User: The target is the iron-sulfur cluster assembly protein from Haptolina ericina.

Target sequence: MMMTRTLATRSVGFSRTALACARRGYHERIVDHYEAPRNVGSMDKKDPTVGTGLVGAPACGDVMKLQMKFGPDGRVEEAVFKTFGCGSAIASSSYTTEWVKGKTMEECATIENKDIAAHLKLPPVKLHCSMLAEDAVKAAIKDYKHKQTQLAEASGSSS

Starting minibinder sequence: SNYDEAELYRYARMIRDNLEAWLRRFRREVGRGLEGEEEERAFKRYVWDNMKDIFELMLPDDVFDRIMRDVLQ

Computed backbone of the complex, before any changes:
Amino acid sequence: MMMTRTLATRSVGFSRTALACARRGYHERIVDHYEAPRNVGSMDKKDPTVGTGLVGAPACGDVMKLQMKFGPDGRVEEAVFKTFGCGSAIASSSYTTEWVKGKTMEECATIENKDIAAHLKLPPVKLHCSMLAEDAVKAAIKDYKHKQTQLAEASGSSS
Amino acid sequence: SNYDEAELYRYARMIRDNLEAWLRRFRREVGRGLEGEEEERAFKRYVWDNMKDIFELMLPDDVFDRIMRDVLQ
Repeated sequence: MMMTRTLATRSVGFSRTALACARRGYHERIVDHYEAPRNVGSMDKKDPTVGTGLVGAPACGDVMKLQMKFGPDGRVEEAVFKTFGCGSAIASSSYTTEWVKGKTMEECATIENKDIAAHLKLPPVKLHCSMLAEDAVKAAIKDYKHKQTQLAEASGSSS
Repeated sequence: SNYDEAELYRYARMIRDNLEAWLRRFRREVGRGLEGEEEERAFKRYVWDNMKDIFELMLPDDVFDRIMRDVLQ
């Protein structure tokens, strides 16, 4: 296998993984989010306060799961991701989970791939990674809204 | 049941839609030189290991095997 250890490994003394990422010509923001990804994890998808977005890009095989937990004030308290994809896909996920924190659902819905791509300095061939991240946030919002509607309907039925 | 039927269809659809791209990535990065049944077993492991990590929800084995057969035919 070419790289038997994932490029996310950061503990090697000569730091072959870090050097490999830098030598690919990725911007330092991509390298930072790839090597030190923020908010990697999962939440209970059945939690009605959690919106889950699971999206894929069939052309490249990137798959992104992004979850946002909304607090009582309607703002994102926590966001996590797990991504199967390239370094740019991981970086887009990582940055996006930081960006949504503290925002309302309405503010999160304004996310645009161009802003993600500009922040990370994504090379042109990787622009689809930012589109996938936008799609993941919007899918998570849709899931959250669906769960809130179901709760409102269940409460009305109980009455 | 430990899964919602609509959710199962969404997961299965996503796997099916991406499986060809995953096979190309697998052959390029991990499964170089593998053929036949050895390749199929290694690729199933590759997909399983990545999907388990992402979804935390496992497809029934018969559904997963059927999807894999369709792609590897």

Model: All structures and outcomes discussed here are model-based predictions, untested by experiment.

User: In the binder, Val30 has no steady target contact, while Tyr46 rests on the target's Phe84. What is the net effect of Val30Phe/Tyr46Met on binding?

Model: A predicted net loss, so the starting design remains the reference. No reliable bound arrangement emerges. Losing an aromatic partner for target Phe84 may hurt, but either change could be responsible.

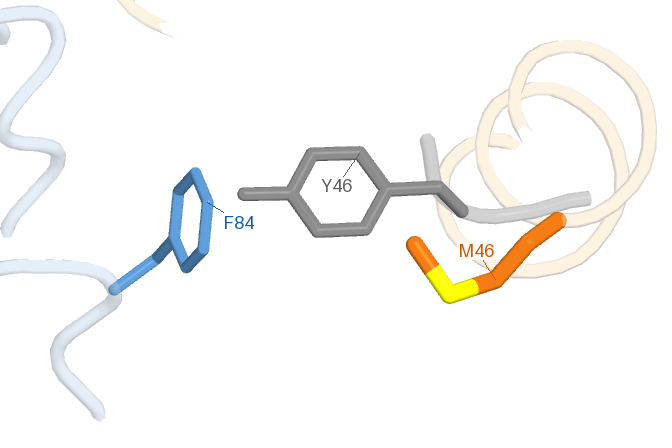
Tyr46Met is overlaid on the reference pose near target Phe84, with the old side chain gray, the new one orange and target residues blue. Dashes in these pictures mark polar contacts in a single prediction; a bond that most other predictions lack is treated as absent in the text.

User: Binder Asn18, in the first helix, touches target Gly61. Would you expect Asn18His to help engagement?

Model: Yes, it is predicted to help, and this variant becomes the reference. The histidine keeps that contact, adds target Gly56, Pro58 and Val63, and hydrogen-bonds to the backbone of target Ala57. Its compact, polar ring probably suits this glycine-rich stretch, where backbone is accessible. Binder Arg25 loses its contact with target Phe84.

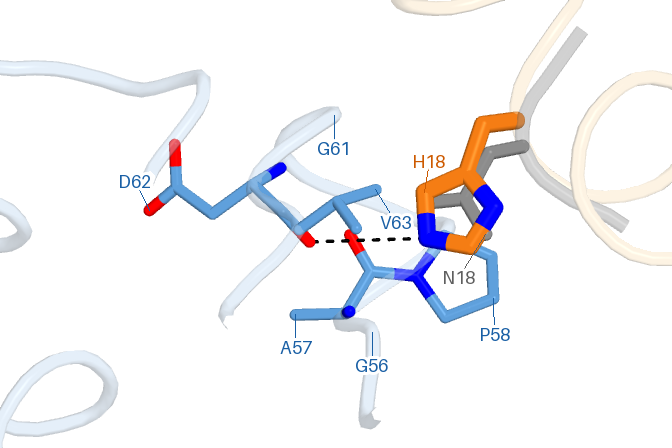
Asn18His is shown with target Gly56, Ala57, Pro58, Gly61 and Val63.

User: Binder Arg25 forms a salt bridge with target Asp62 and hydrogen-bonds to the target backbone at Cys60 and Gly61. Binder Asp53 touches target Lys82. Would Arg25Phe/Asp53Gly make the binder better?

Model: Probably not; it looks far worse, with no dependable pose predicted. Phenylalanine cannot reproduce arginine's polar bonds, and glycine may loosen the second helix.

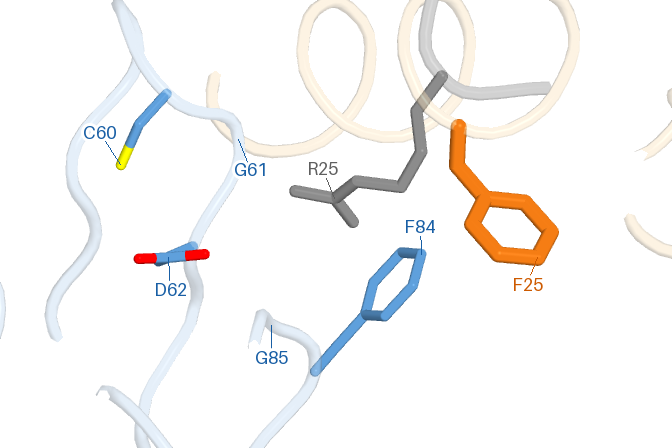
Arg25Phe is overlaid on the reference pose near target Cys60, Gly61 and Asp62.

User: Arg25Leu/Met51Ile replaces the same arginine along with binder Met51, which lies against target Val63 and Phe84. Is this a stronger or weaker binder than the reference?

Model: A much weaker one is predicted, and its placement is uncertain. Both variants lacking the arginine fare badly, suggesting that its charge and hydrogen bonds matter, though each carries a second change.

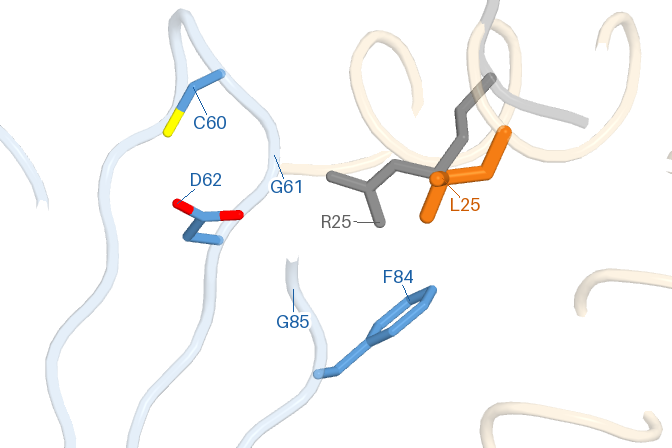
Arg25Leu is overlaid on the reference pose beside target Cys60, Gly61 and Asp62.

User: Binder Tyr46 touches target Phe84. Binder Ile54 nestles among target Val63, Lys82, Thr83 and Phe84, its backbone hydrogen-bonding to target Lys65. What does Tyr46Phe/Ile54Tyr do to binding overall?

Model: A large loss is predicted, with no convincing complex. The first change only removes a hydroxyl, so crowding of the target's strands by the new tyrosine is a plausible cause, though it is not isolated here.

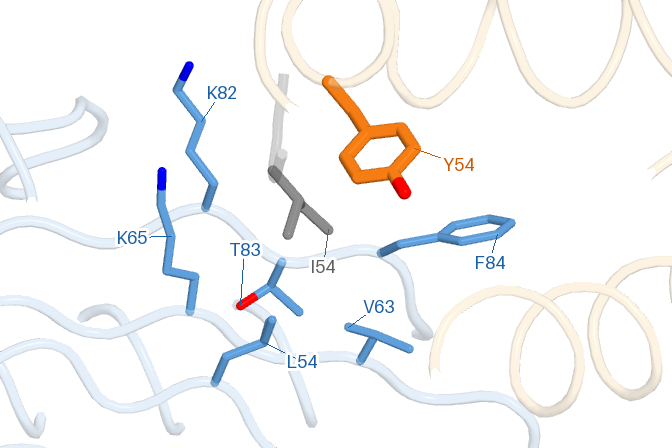
Ile54Tyr is overlaid on the reference pose among target Val63, Lys65, Lys82, Thr83 and Phe84.

User: His18Met/Ile54Leu alters that same isoleucine and the binder histidine that bonds to the backbone of target Ala57. Should it help engagement?

Model: No, it is expected to hinder engagement severely, leaving no clear pose. Methionine lacks histidine's ring and hydrogen-bond donor, while leucine's different branching may fit the target's strands less well.

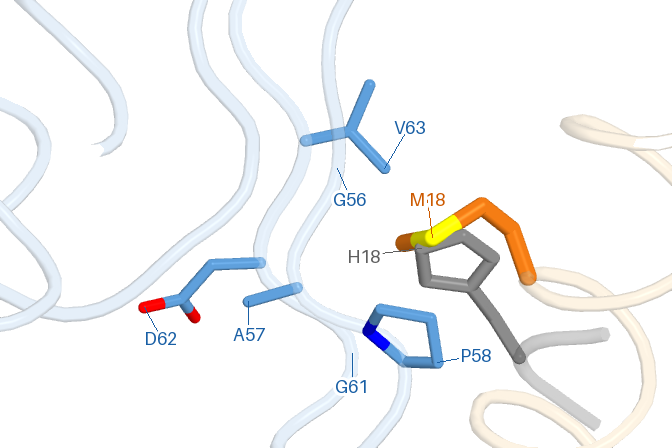
His18Met is shown with target Gly56, Ala57, Pro58 and Gly61.

User: Binder Glu7 forms a salt bridge with target Lys45, and binder Glu56 hydrogen-bonds to target Ser42. Would Glu7Ala/Glu56Arg be an improvement?

Model: Probably not; the prediction is far worse, and the binder cannot be placed reliably. Removing two negative charges and adding a positive one plausibly clashes with a target loop carrying Lys45 and Lys46.

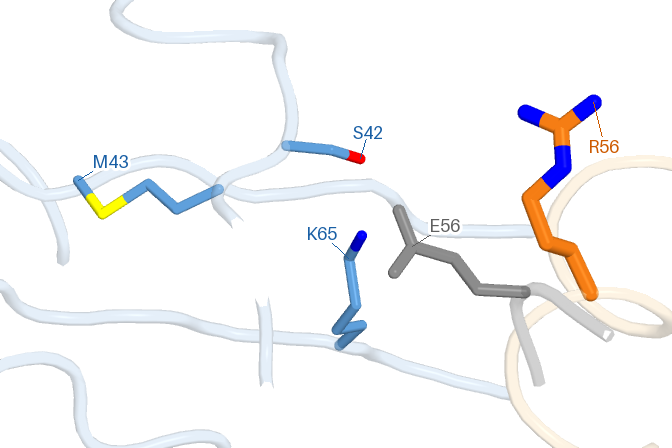
Glu56Arg is shown with target Ser42, Met43 and Lys65.

User: Binder Phe55, at the end of the second helix, only grazes target Lys45. Does Phe55Lys give a stronger binder or a weaker one?

Model: A far weaker one, by prediction, without a settled pose. So faint a contact does not explain this. The ring may support the binder's own fold, or the new charge may repel nearby target lysines.

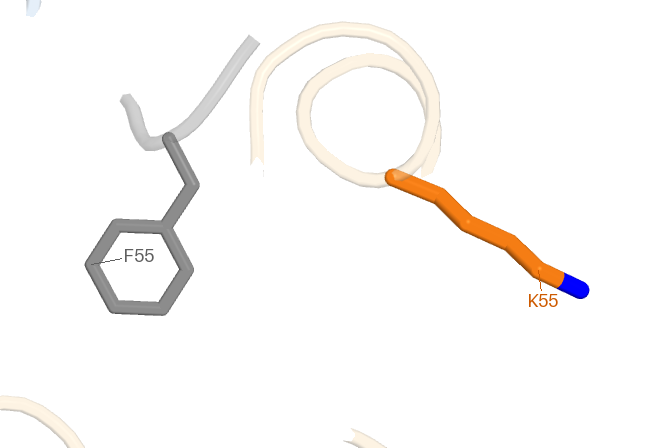
Phe55Lys is overlaid on the reference pose, with no target residue close enough to draw.

User: Binder Trp22 covers target Gly61, Val63 and Phe84 and hydrogen-bonds to that glycine's backbone. Binder Tyr46 also meets target Phe84. What is the net effect of Trp22Tyr/Tyr46Leu?

Model: A large predicted loss in binding, with no trustworthy structure to inspect. Tyrosine may push a hydroxyl into a greasy patch, or leucine may cover target Phe84 poorly.

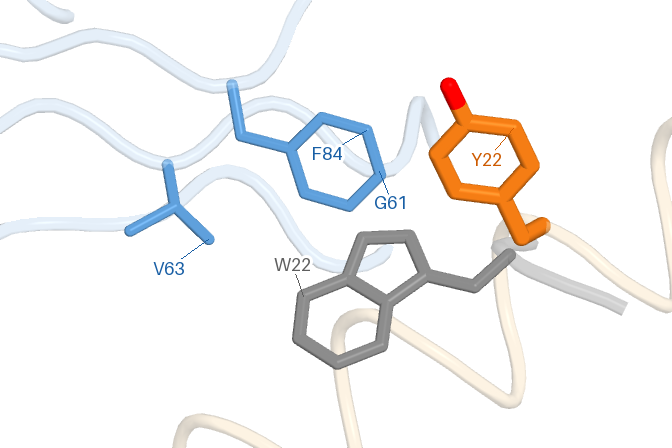
Trp22Tyr is overlaid on the reference pose near target Gly61, Val63 and Phe84.

User: Trp22Leu/Asn50Tyr replaces that tryptophan and binder Asn50, another neighbor of target Phe84. Would you expect it to help?

Model: No, predicted engagement suffers greatly, and no pose stands out. Leucine may be too small to replace an aromatic ring here, while tyrosine may crowd target Phe84 from the second helix.

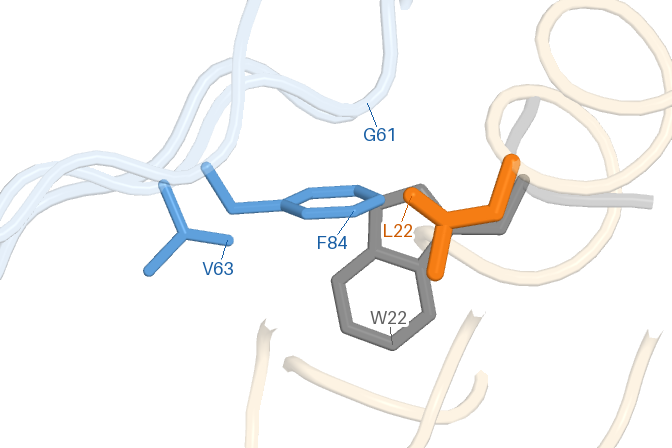
Trp22Leu is shown with target Gly61, Val63 and Phe84.

User: In the binder's first helix, Tyr11 brushes target Lys45 and Leu54, and Asp17 leans on target Pro58. Would Tyr11Arg/Asp17Asn make it better?

Model: Probably not; it looks far worse, and the modelled placement is unreliable. These modest contacts offer little explanation, although a more positive helix could be unwelcome near target Lys45.

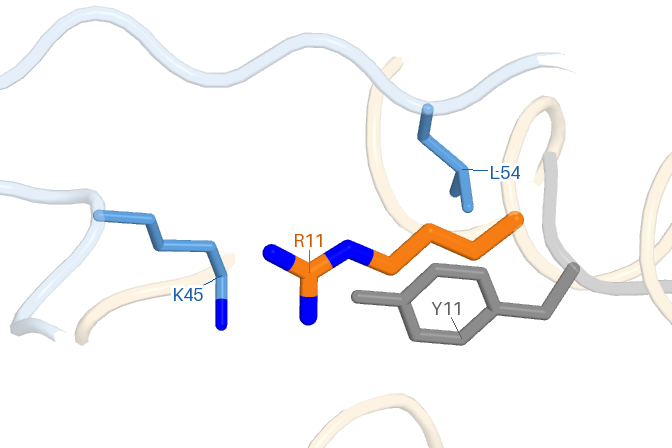
Tyr11Arg is overlaid on the reference pose beside target Lys45 and Leu54.

User: Binder Met14 touches target Leu54 and Val63, while the binder's own Ile54 sits against the target's strands around Phe84. Is Met14Phe/Ile54Met stronger or weaker than the reference?

Model: Neither; predicted binding is about equivalent, so the reference stays. The phenylalanine adds target Val55 and Gly56 to the existing contacts. The new methionine retains isoleucine's packing partners but loses the backbone hydrogen bond to target Lys65, while the backbone of binder Phe55 gains one to target Lys45. These hydrophobic replacements seem tolerated together, though opposing effects could be cancelling.

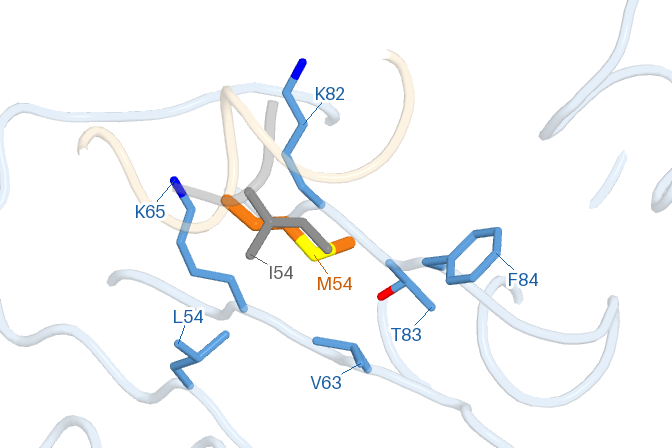
Ile54Met is shown with target Val63, Lys65, Lys82, Thr83 and Phe84.

User: Arg25Tyr/Phe55Leu changes the binder arginine paired with target Asp62 and the binder phenylalanine skimming target Lys45. What is the net effect?

Model: A large loss of predicted binding, with no well-defined complex. Tyrosine can hydrogen-bond but cannot replace the salt bridge, and leucine may not substitute for the ring at binder position 55.

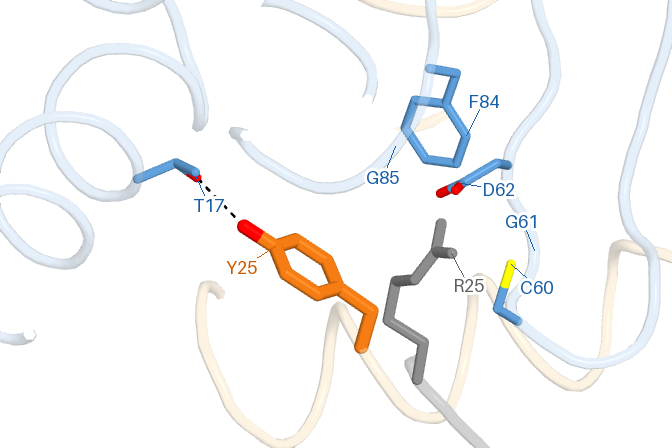
Arg25Tyr is shown with target Cys60, Gly61, Asp62 and Phe84.

User: Binder His18 fits against target Gly56, Pro58, Gly61 and Val63. Would His18Trp help engagement?

Model: No, it is predicted to hinder it badly, and the pose becomes uncertain. This lone change suggests that a ring is not enough: tryptophan is probably too bulky to preserve histidine's fit and its hydrogen bond to target Ala57.

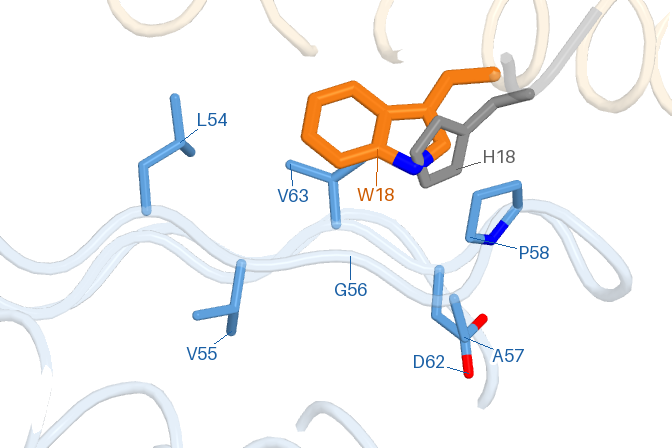
His18Trp is shown with target Gly56, Ala57, Pro58 and Val63.

User: In the second helix, binder Asn50 touches target Phe84 and binder Asp53 touches target Lys82. Would Asn50Gln/Asp53Thr improve things?

Model: Probably not; the prediction looks worse. Glutamine still meets target Phe84, and the threonine's backbone hydrogen-bonds to target Lys82. Removing a negative charge beside that lysine may be the cost, though the glutamine could contribute.

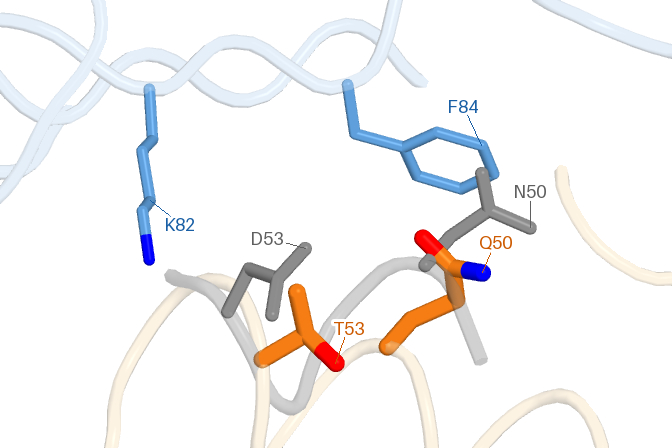
Asp53Thr and Asn50Gln are shown with target Lys82 and Phe84.

User: Binder Trp22 and Asn50 both contact target Phe84, and the tryptophan also bonds to the backbone of target Gly61. Is Trp22Phe/Asn50Lys stronger or weaker than the reference?

Model: It is predicted to be much stronger and becomes the reference. The phenylalanine still covers target Gly61, Val63 and Phe84, without the hydrogen bond, and the lysine lies against target Phe84. The pose shifts, so binder Met14 reaches target Val55 while binder Ile54 leaves target Val63.

A smaller, wholly nonpolar ring may seat better here, which would fit the poor results with tyrosine and leucine. However, the contacts alone do not explain so large a gain, and neither change can take sole credit.

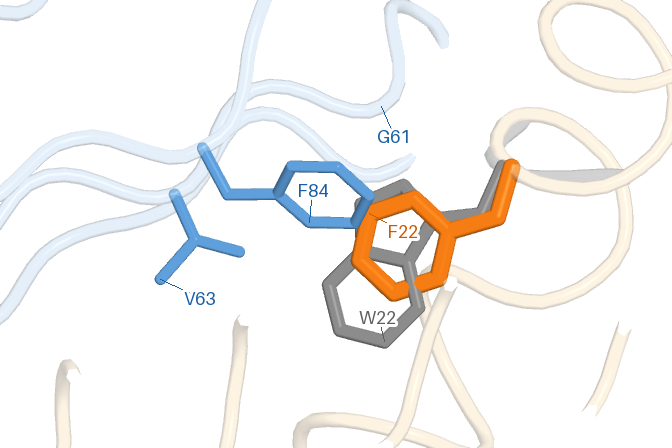
Trp22Phe is shown near target Gly61, Val63 and Phe84, with the old binder overlaid on the new pose.

User: Neither binder Arg28, in the first helix, nor binder Leu57, in a loop, touches the target consistently. What is the net effect of Arg28Glu/Leu57Gly?

Model: A predicted net gain in binding, so both changes are kept. The glycine forms a backbone-to-backbone hydrogen bond with target Lys45, while the glutamate makes no steady contact. As the pose shifts, binder His18 gains packing against target Ala57, and binder Glu56 trades its side-chain hydrogen bond to target Ser42 for backbone ones to target Ser42 and Lys65. Binder Met14 and Met51 lose target Val55 and Val63, respectively.

Glycine's flexibility may let the loop approach the target, and the added negative charge may also help.

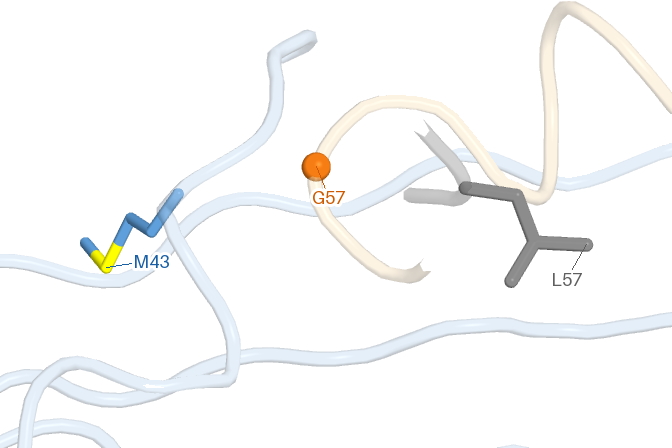
Leu57Gly is shown near target Met43, with the old binder overlaid on the new pose.

User: Which design is best overall?

Model: The one combining Asn18His/Trp22Phe/Arg28Glu/Asn50Lys/Leu57Gly, which is predicted to be far better than the start and has a confidently modelled interface.

Final sequence: SNYDEAELYRYARMIRDHLEAFLRRFREEVGRGLEGEEEERAFKRYVWDKMKDIFEGMLPDDVFDRIMRDVLQ

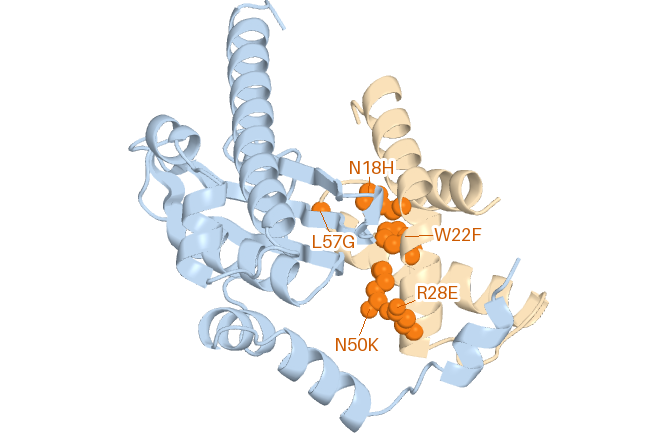
The final complex shows the target in pale blue and the binder in pale orange, with changed side chains as orange spheres.

User: What does this target want from a binder?

Model: The predictions favor a compact, hydrogen-bonding ring at binder position 18, against the target backbone around Ala57, and arginine at binder position 25, pairing with target Asp62 and the adjacent backbone. They also favor covering the target's hydrophobic Val63 and Phe84 patch, here with binder Phe22, Tyr46, Lys50 and Ile54, while binder Tyr11, Met14 and Phe55 cover target Leu54. Around the edges, acidic binder residues suit the target's lysines: Glu7 meets target Lys45, and Asp53 and Glu56 meet target Lys82. A flexible binder loop at Gly57 appears useful too.

The clearest things to avoid in the binder are tryptophan at 18 and lysine at 55. Paired changes also argue, less directly, against replacing its Arg25, removing its interface acids, or placing leucine or tyrosine at 22 or tyrosine at 54.